The target, F(420)H(2) dehydrogenase subunit C from Candidatus Heimdallarchaeota, had this sequence: MAAIEQEKTDLVEVLSSELDASITLKKERRMWVEIDSKKIVDVCLKALQLGFEHLSTISAVDWLEEGRFELVYHLWSYKYRTSLNIKTKIDRNKPSISSINSIWDTYAETCERECHELFGINFEGNSNLTPLFLEDWQGPPPFLKDFNWREYTLKEHYKEENPREQVYFEVKK

The starting design was an 83-residue minibinder: GEDSGSLTIEELVEEIMEPFKDYKNYEKTKERLRLILEKFDEDEIEDVKVFKIKISPFKSIALVEVFLKNKGYGYIFLFLERN

A model of the two together, with the target as the first chain:
């Protein structure tokens, strides 16, 4: 029990030192770190070397009011049975970041393609940013907050589907 | 009466994904949503609004609008595919 708590503390301290960043430990062995986007390749490589060998996914959130996209690189360690989630923010107006394809190759490029398709984020070094889901889409990236997705959705929904189908709902917190 | 039934992150994910249980990539998409939402403490999230955007007969995108108590809101996008 005390040894387990010491082992978690040791891992957090090692990661904080090696990544030159503060680690936040959340419940159930989930670690979070925020880094400068210019460091993403270096940080991911160090994380791999420290036992975080699996890239689970890359996600993005559009923080329009901050003028930033937030990318999260979700890593997993089979050795430590814990996740390391690397957050970074990039300028919404010039959304670019180095690809991590030097580390996880094809899978990283696929994750990056999805973020590119949805948000227009450029992943420098990824030459395979062609569409996956929106091959026939002719409009601007549909998922930016300033795209009138409500108007677009209602127009398409009204013409093709029952208006009462699950086009919109709220989840009460 | 009054509602003290604050959802855990796992419960929130289930509620968001329930309308999409018949999609062929439901389990994968649910796991992706869970990974994204794990960054938030349960009490940070005030409300979630979900919109479905139909791209083609077999492809849709769920736009998940997450409202935070002290920070405004953000969008999460989930790919949905039907058989």
């Amino acid at each position: 029990m005390a040894a387990i708590e010491q082992e978690k503390t040791d891992l957090v301290e090692v990661l904080s030192s090696e990544l030159d960043a503060s680690i936040t430990l959340k419940k159930e062995r989930r670690m979070w770190v925020e880094i400068d986007s210019k460091k993403i390749v270096d940080v991911c490589l160090k994380a791999l070397q420290l036992g975080f060998e699996h890239l689970s996914t890359i996600s993005a959130v559009d923080w329009l009011e901050e003028g930033r996209f937030e990318l999260v690189y979700h890593l997993w360690s089979y050795k430590y049975r814990t996740s390391l989630n690397i957050k970074t923010k990039i300028d919404r107006n010039k959304p670019s970041i180095s690809s991590i394809n030097s580390i996880w190759d094809t899978y990283a490029e696929t994750c990056e393609r999805e973020c590119h398709e949805l948000f227009g984020i450029n992943f420098e070094g990824n030459s395979n940013l062609t569409p996956l889901f929106l091959e026939d889409w002719q409009g601007p990236p549909p998922f930016l907050k300033d795209f009138n997705w409500r108007e677009y959705t209602l127009k398409e929904h009204y013409k093709e589907e029952n208006p009462r189908e699950q086009v919109y709902f709220e989840v009460k917190k | 009466g009054e509602d003290s039934g604050s959802l855990t992150i796992e419960e929130l994910v289930e509620e968001i994904m329930e309308p999409f249980k018949d999609y062929k990539n439901y389990e994968k998409t649910k796991e992706r949503l869970r990974l994204i939402l794990e960054k938030f403490d349960e009490d940070e999230i005030e409300d979630v609004k979900v919109f479905k955007i139909k791209i083609s007969p077999f492809k849709s995108i769920a736009l998940v609008e997450v409202f935070l108590k002290n920070k405004g809101y953000g969008y999460i996008f989930l790919f949905l595919e039907r058989n």

The site spanned strands, helices and loops of the target, mixing hydrophobic side chains with charged ones. All structures and effects on binding here were a prediction model's estimates, presumably reasonable but never measured. Substitutions were always in the binder, and the residues they touched were the target's.

Round 1 changed glutamate 38 to glutamine, lysine 54 to glutamate and phenylalanine 77 to leucine. The starting design had no reliable placement on the target, so the old residues had no known partners. The variant was inferior by the score. It too lacked a placement, leaving no contacts to explain the drop.

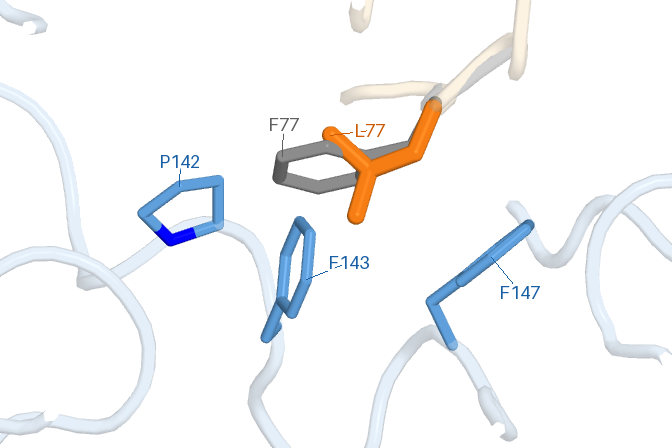
Phenylalanine 77 to leucine near target Pro142, Phe143 and Phe147, with the old binder laid onto the new pose (old side chain gray, new orange, target blue). These views use one predicted model apiece and draw its polar contacts as dashes; the text counts only contacts that most of the models share.

Round 2 tried glutamate 15 to lysine, aspartate 47 to asparagine and lysine 71 to arginine on the starting design. The score was essentially unchanged. Making the binder more positive produced no dependable pose, and the start remained the running best.

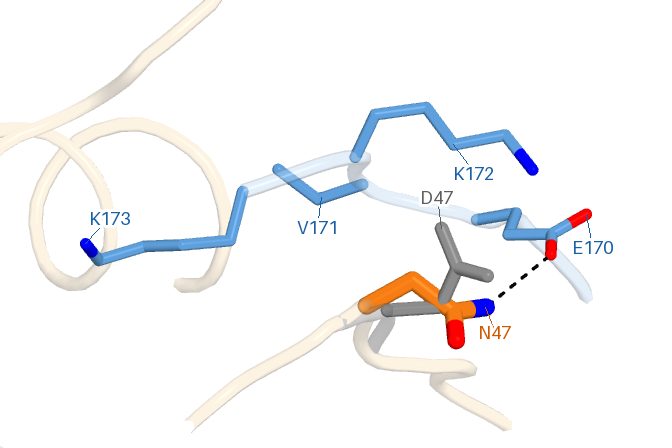
Aspartate 47 to asparagine, with target Glu170 through Lys173.

Round 3 took lysine 52 to serine, lysine 71 to tyrosine and phenylalanine 79 to tyrosine. By the score, the result was inferior. Its position stayed uncertain, so the cause could not be traced.

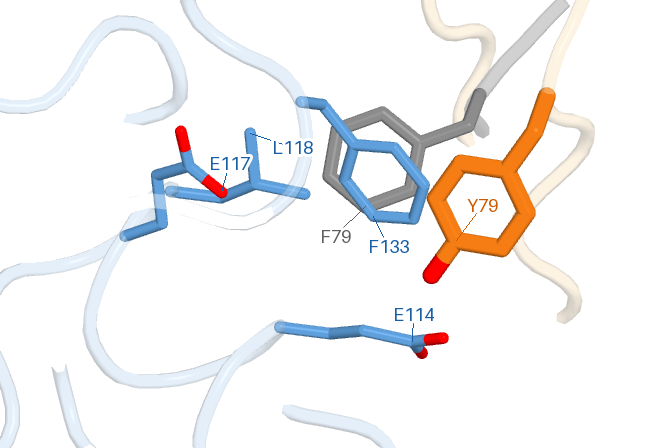
Phenylalanine 79 to tyrosine, with target Glu114, Glu117, Leu118 and Phe133.

Round 4 changed arginine 34 to glutamate and lysine 39 to arginine in the binder's second helix, and aspartate 41 to glycine just beyond it. This variant was also inferior, with no trustworthy interface to show why.

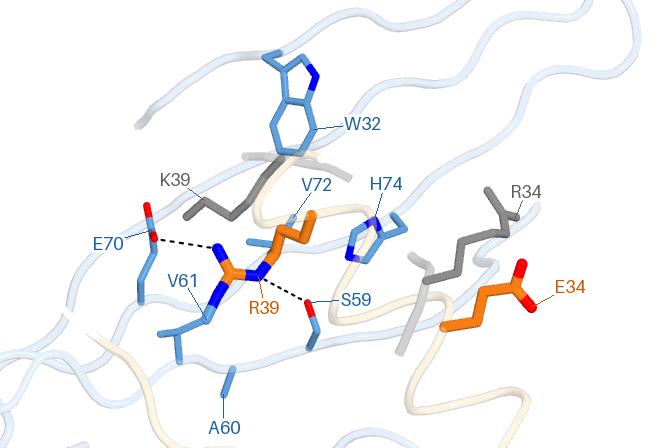
Lysine 39 to arginine and arginine 34 to glutamate, with target Trp32, Ser59, Glu70 and His74.

Round 5 combined glutamate 42 to aspartate, isoleucine 53 to proline and tyrosine 75 to glutamine. It scored about level with the start and was not kept. Contacts did appear: binder Asp42 formed a salt bridge with Lys27 and a backbone hydrogen bond to Lys173, binder Pro53 rested on Trp149, and binder Gln75 hydrogen-bonded to the backbone of Lys145.

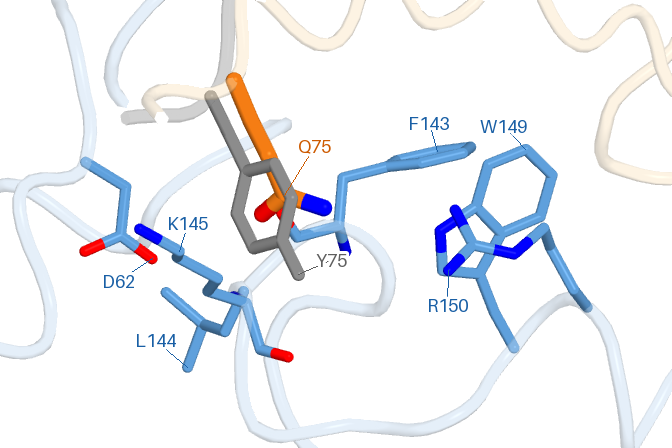
Tyrosine 75 to glutamine, with target Asp62, Lys145, Trp149 and Arg150.

Round 6, again on the unplaced start, changed arginine 32 to lysine in the second helix, tyrosine 73 to proline in a loop and phenylalanine 77 to leucine in the third strand. The variant was far superior by the score and became the running best. Binder Lys32 lay against Ser59, hydrogen-bonded to the Ile58 backbone and paired with Glu114. Binder Leu77 nestled against Leu118 and Phe119, while binder Pro73 only grazed Asp62, Trp63 and Glu65.

An anchored charge and a hydrophobic fit plausibly worked together, perhaps with proline stiffening the loop. No substitution could take sole credit, and the leucine had not sufficed in round 1.

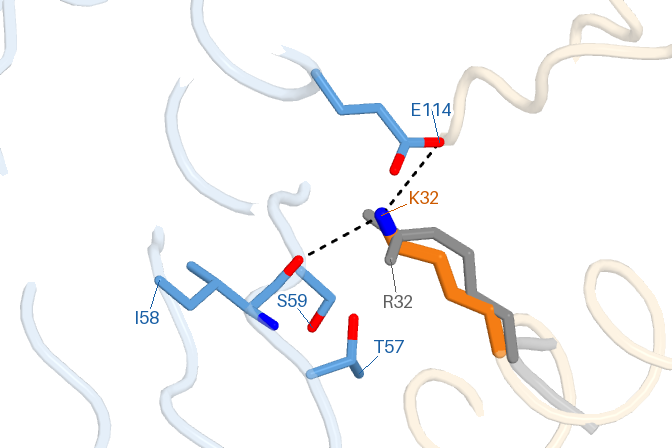
Arginine 32 to lysine, with target Thr57, Ile58, Ser59 and Glu114.

Round 7 changed phenylalanine 51 to arginine, glycine 72 to glutamate and arginine 82 to glutamine. The phenylalanine, in the first strand, had leaned on Arg150 and Tyr168; the glycine had brushed Trp63 and Glu65, and the arginine Glu165. The outcome was far inferior. Binder Arg51 kept Tyr168 and gained a salt bridge to Glu165, but binder Glu72 sat beside the like-charged Glu65, and binder Gln82 had no lasting partner. Contacts with target Trp137, Thr153 and Tyr158 vanished. Repulsion and the missing aromatic ring may both have contributed.

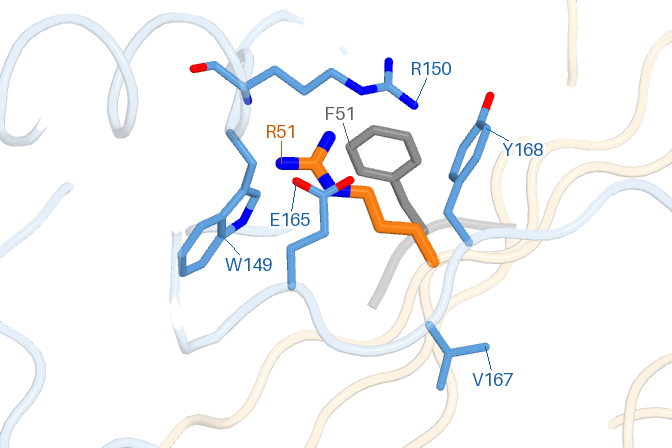
Phenylalanine 51 to arginine, with target Arg150, Glu165 and Tyr168.

Round 8 brought together glutamate 38 to glutamine, aspartate 47 to asparagine and lysine 71 to arginine. The glutamate had formed a salt bridge with Arg30, and the aspartate had sat near the like-charged Glu170. The lysine had touched Trp63 and paired with Glu66, close to Lys89. Superior by the score, this variant became the running best.

Binder Gln38 hydrogen-bonded to Arg30, and binder Arg71 kept the lysine's partners. Binder Asn47 hydrogen-bonded to Glu170 and touched Lys172, while binder Leu7, Ile9 and Glu42 gained contacts with target Lys173. Replacing repulsion with a hydrogen bond may have settled the target's tail, though that substitution was never isolated. All three had appeared without benefit in rounds 1 or 2, suggesting that they needed an established pose.

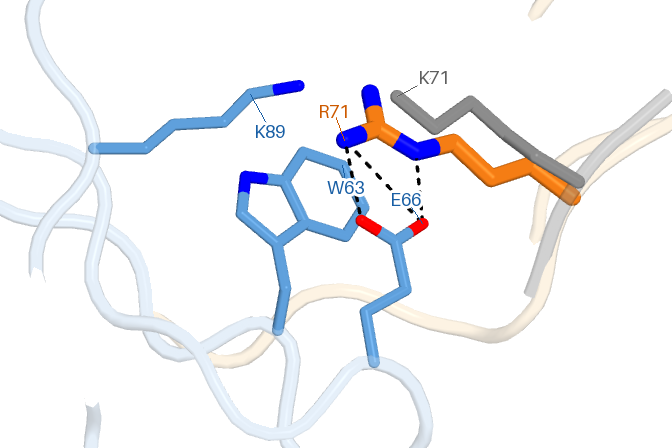
Lysine 71 to arginine, with target Trp63, Glu66 and Lys89.

Round 9 changed isoleucine 36 to glutamine, glutamine 38 to isoleucine and isoleucine 53 to glutamine. Position 36 had touched Ser59, position 38 had bonded to Arg30, and position 53 had lain against Trp149, Thr153 and His157. The score judged the variant far inferior, and the pose became unreliable. Making two packing residues polar while removing a hydrogen bond probably mismatched these surfaces.

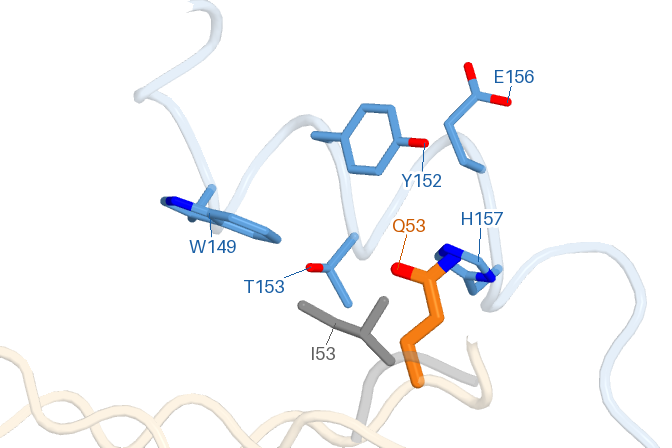
Isoleucine 53 to glutamine, laid onto the earlier pose, with target Trp149, Thr153 and His157.

Round 10 tried glutamate 15 to lysine, lysine 54 to glutamate and leucine 63 to glutamate. The glutamate had rested on Val171, the lysine had skimmed Trp137, His157 and Glu165, and the leucine, in the second strand, had packed against Trp149 and Arg150. This was far inferior by the score. The binder shifted, positions 15 and 54 had no stable partners, and binder Leu7 and Ile9 let go of target Lys173. Binder Glu63 still touched Trp149 and paired with Arg150, but a salt bridge may not repay the cost of stripping water from a charge.

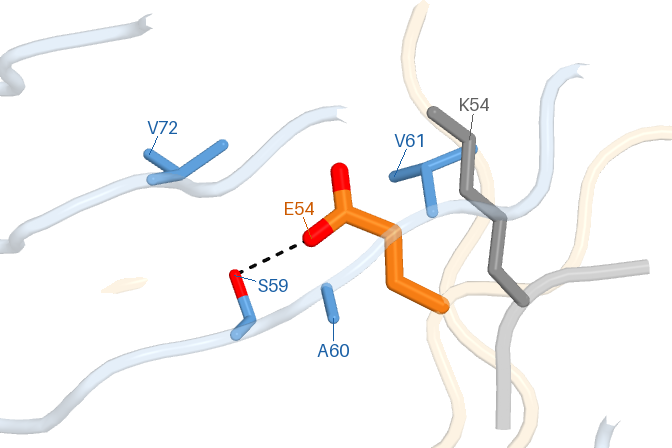
Lysine 54 to glutamate, with the old binder laid onto the new pose, near target Ser59, Ala60, Val61 and Val72.

Round 11 changed isoleucine 36 to valine, lysine 52 to alanine and leucine 63 to glutamate. Besides the contacts with Ser59, Trp149 and Arg150, this involved the lysine's packing and backbone pairing with Val167. A far inferior variant resulted, with no credible pose. Alanine can still pair through its backbone, so reduced packing or the new charge seemed likelier causes.

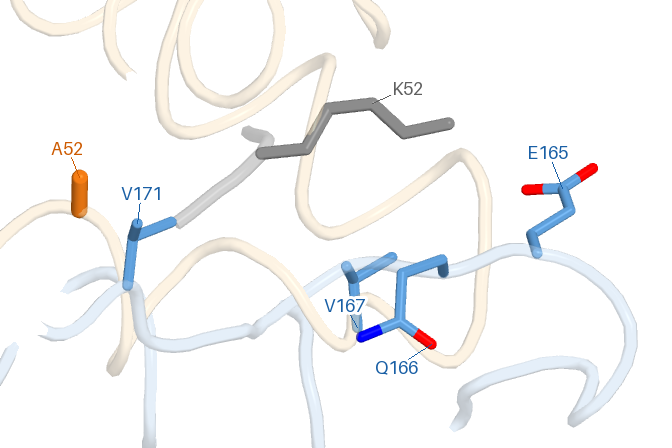
Lysine 52 to alanine, laid onto the earlier pose, with target Glu165, Gln166 and Val167.

Round 12 combined lysine 52 to alanine, lysine 54 to glutamate and leucine 63 to glutamate, at positions facing Val167, Glu165 and Trp149 respectively. Again the design was far inferior and could not be placed. Added negative charge near the target's acidic tail residues may have played a part.

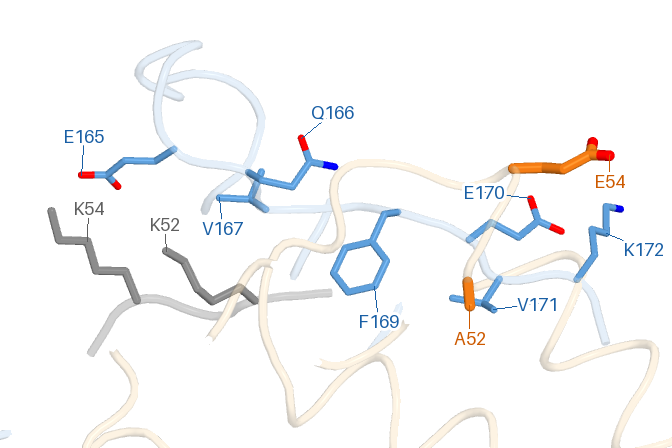
Lysine 54 to glutamate and lysine 52 to alanine, laid onto the earlier pose, with target Glu165 through Val167.

Round 13 grouped glutamate 15 to lysine, lysine 52 to alanine and leucine 63 to glutamate, where the old residues had touched Val171, Val167 and the Trp149–Arg150 pair. By the score it was far inferior, and its pose was uncertain. Binder Glu63 was the only substitution shared by rounds 10 to 13, making it the leading suspect, although it was never tested alone.

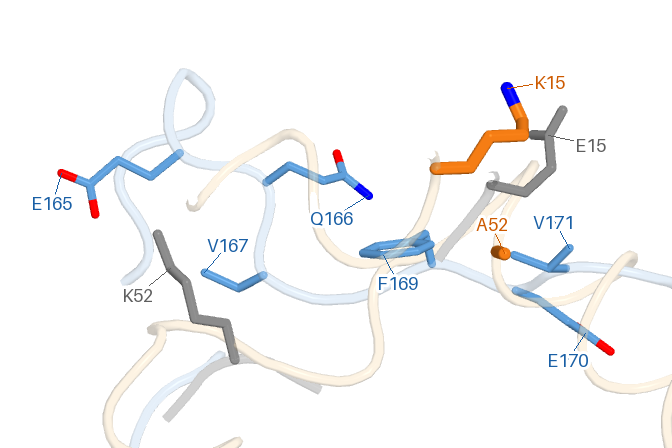
Lysine 52 to alanine and glutamate 15 to lysine, laid onto the earlier pose, with target Val167, Phe169 and Val171.

Round 14 changed threonine 8 to isoleucine, proline 19 to alanine and leucine 77 to methionine. The threonine had grazed Lys173, the proline had sat on Phe169, and the leucine had met Leu118, Phe119 and Trp149. The variant proved far inferior. Binder Met77 kept the same partners, but binder Ala19 touched Tyr168 instead and binder Ile8 had no consistent contact. Binder Ile53 gained target Tyr152, while binder Leu7 and Ile9 lost target Lys173. A loosened hold on the tail was a plausible explanation.

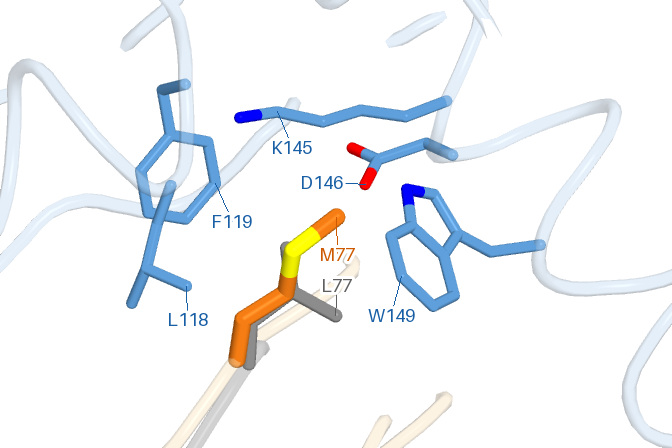
Leucine 77 to methionine, with target Leu118, Phe119 and Trp149.

Round 15 took glutamate 10 to glutamine, isoleucine 36 to leucine and glutamate 65 to phenylalanine. Position 10 had no regular partner, position 36 had touched Ser59, and position 65 had formed a salt bridge with Arg150. The design came out far inferior, without a dependable placement. Losing that charge pair, or altering the fit at Ser59, could have been responsible.

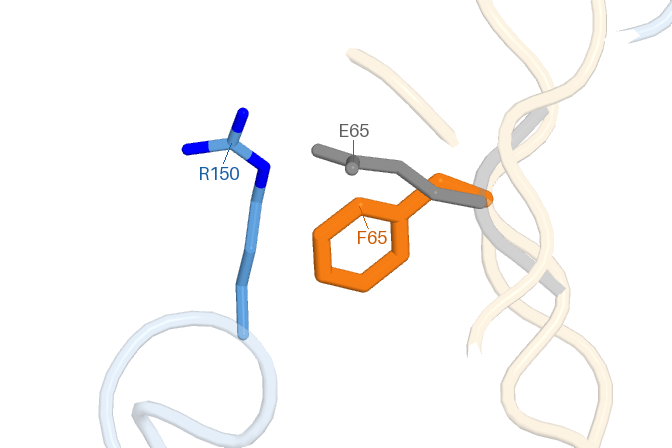
Glutamate 65 to phenylalanine, laid onto the earlier pose, with target Arg150.

Round 16 changed isoleucine 9 to glutamine, glutamate 42 to tyrosine and lysine 49 to tyrosine. The isoleucine had packed against Lys173, the glutamate had paired with Lys27 and Lys173, and the lysine had lain along Tyr168 and Glu170. It was far inferior by the score, with no reliable pose. All three positions touched the target's tail, so weakened support there was a reasonable guess.

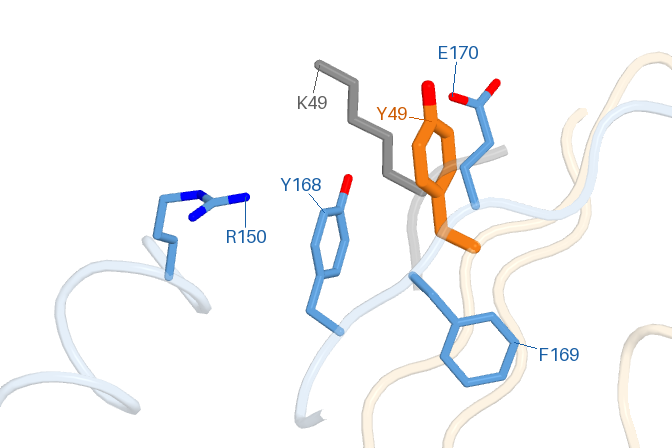
Lysine 49 to tyrosine, with target Arg150, Tyr168, Phe169 and Glu170.

The best design overall came from round 8. It carried binder Lys32, Pro73 and Leu77 from round 6, plus Gln38, Asn47 and Arg71, and was far superior to the start by the score, with a confidently predicted interface: GEDSGSLTIEELVEEIMEPFKDYKNYEKTKEKLRLILQKFDEDEIENVKVFKIKISPFKSIALVEVFLKNRGPGYILLFLERN

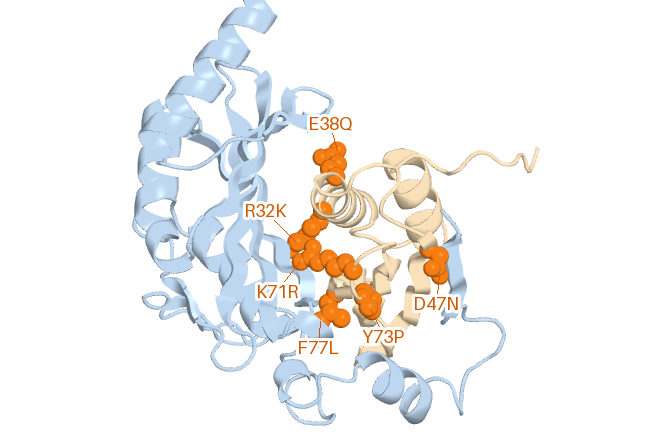
The final complex, target pale blue and binder pale orange, with side chains that differ from the start as orange spheres.

The predictions favored a binder strand, positions 46 to 52, pairing backbone to backbone with target Val167, Phe169, Val171 and Lys173, supported by binder Leu7, Ile9 and Pro19. They favored hydrophobic side chains at binder positions 51, 53, 63 and 77, covering the target's Trp149 helix, Leu118 and Phe119, and isoleucine at 36 against target Ser59.

Among polar contacts, they favored binder lysine at 32 for target Glu114, arginine at 71 for Glu66, and glutamates at 42 for Lys27 and Lys173 and at 65 for Arg150. Neutral amides at binder 38 and 47 suited target Arg30 and Glu170. With the caution that substitutions always came in groups, the predictions argued against charges at binder 51 or 63, acids beside target Glu65 or Glu170, and changes that loosened the hold on the target's tail.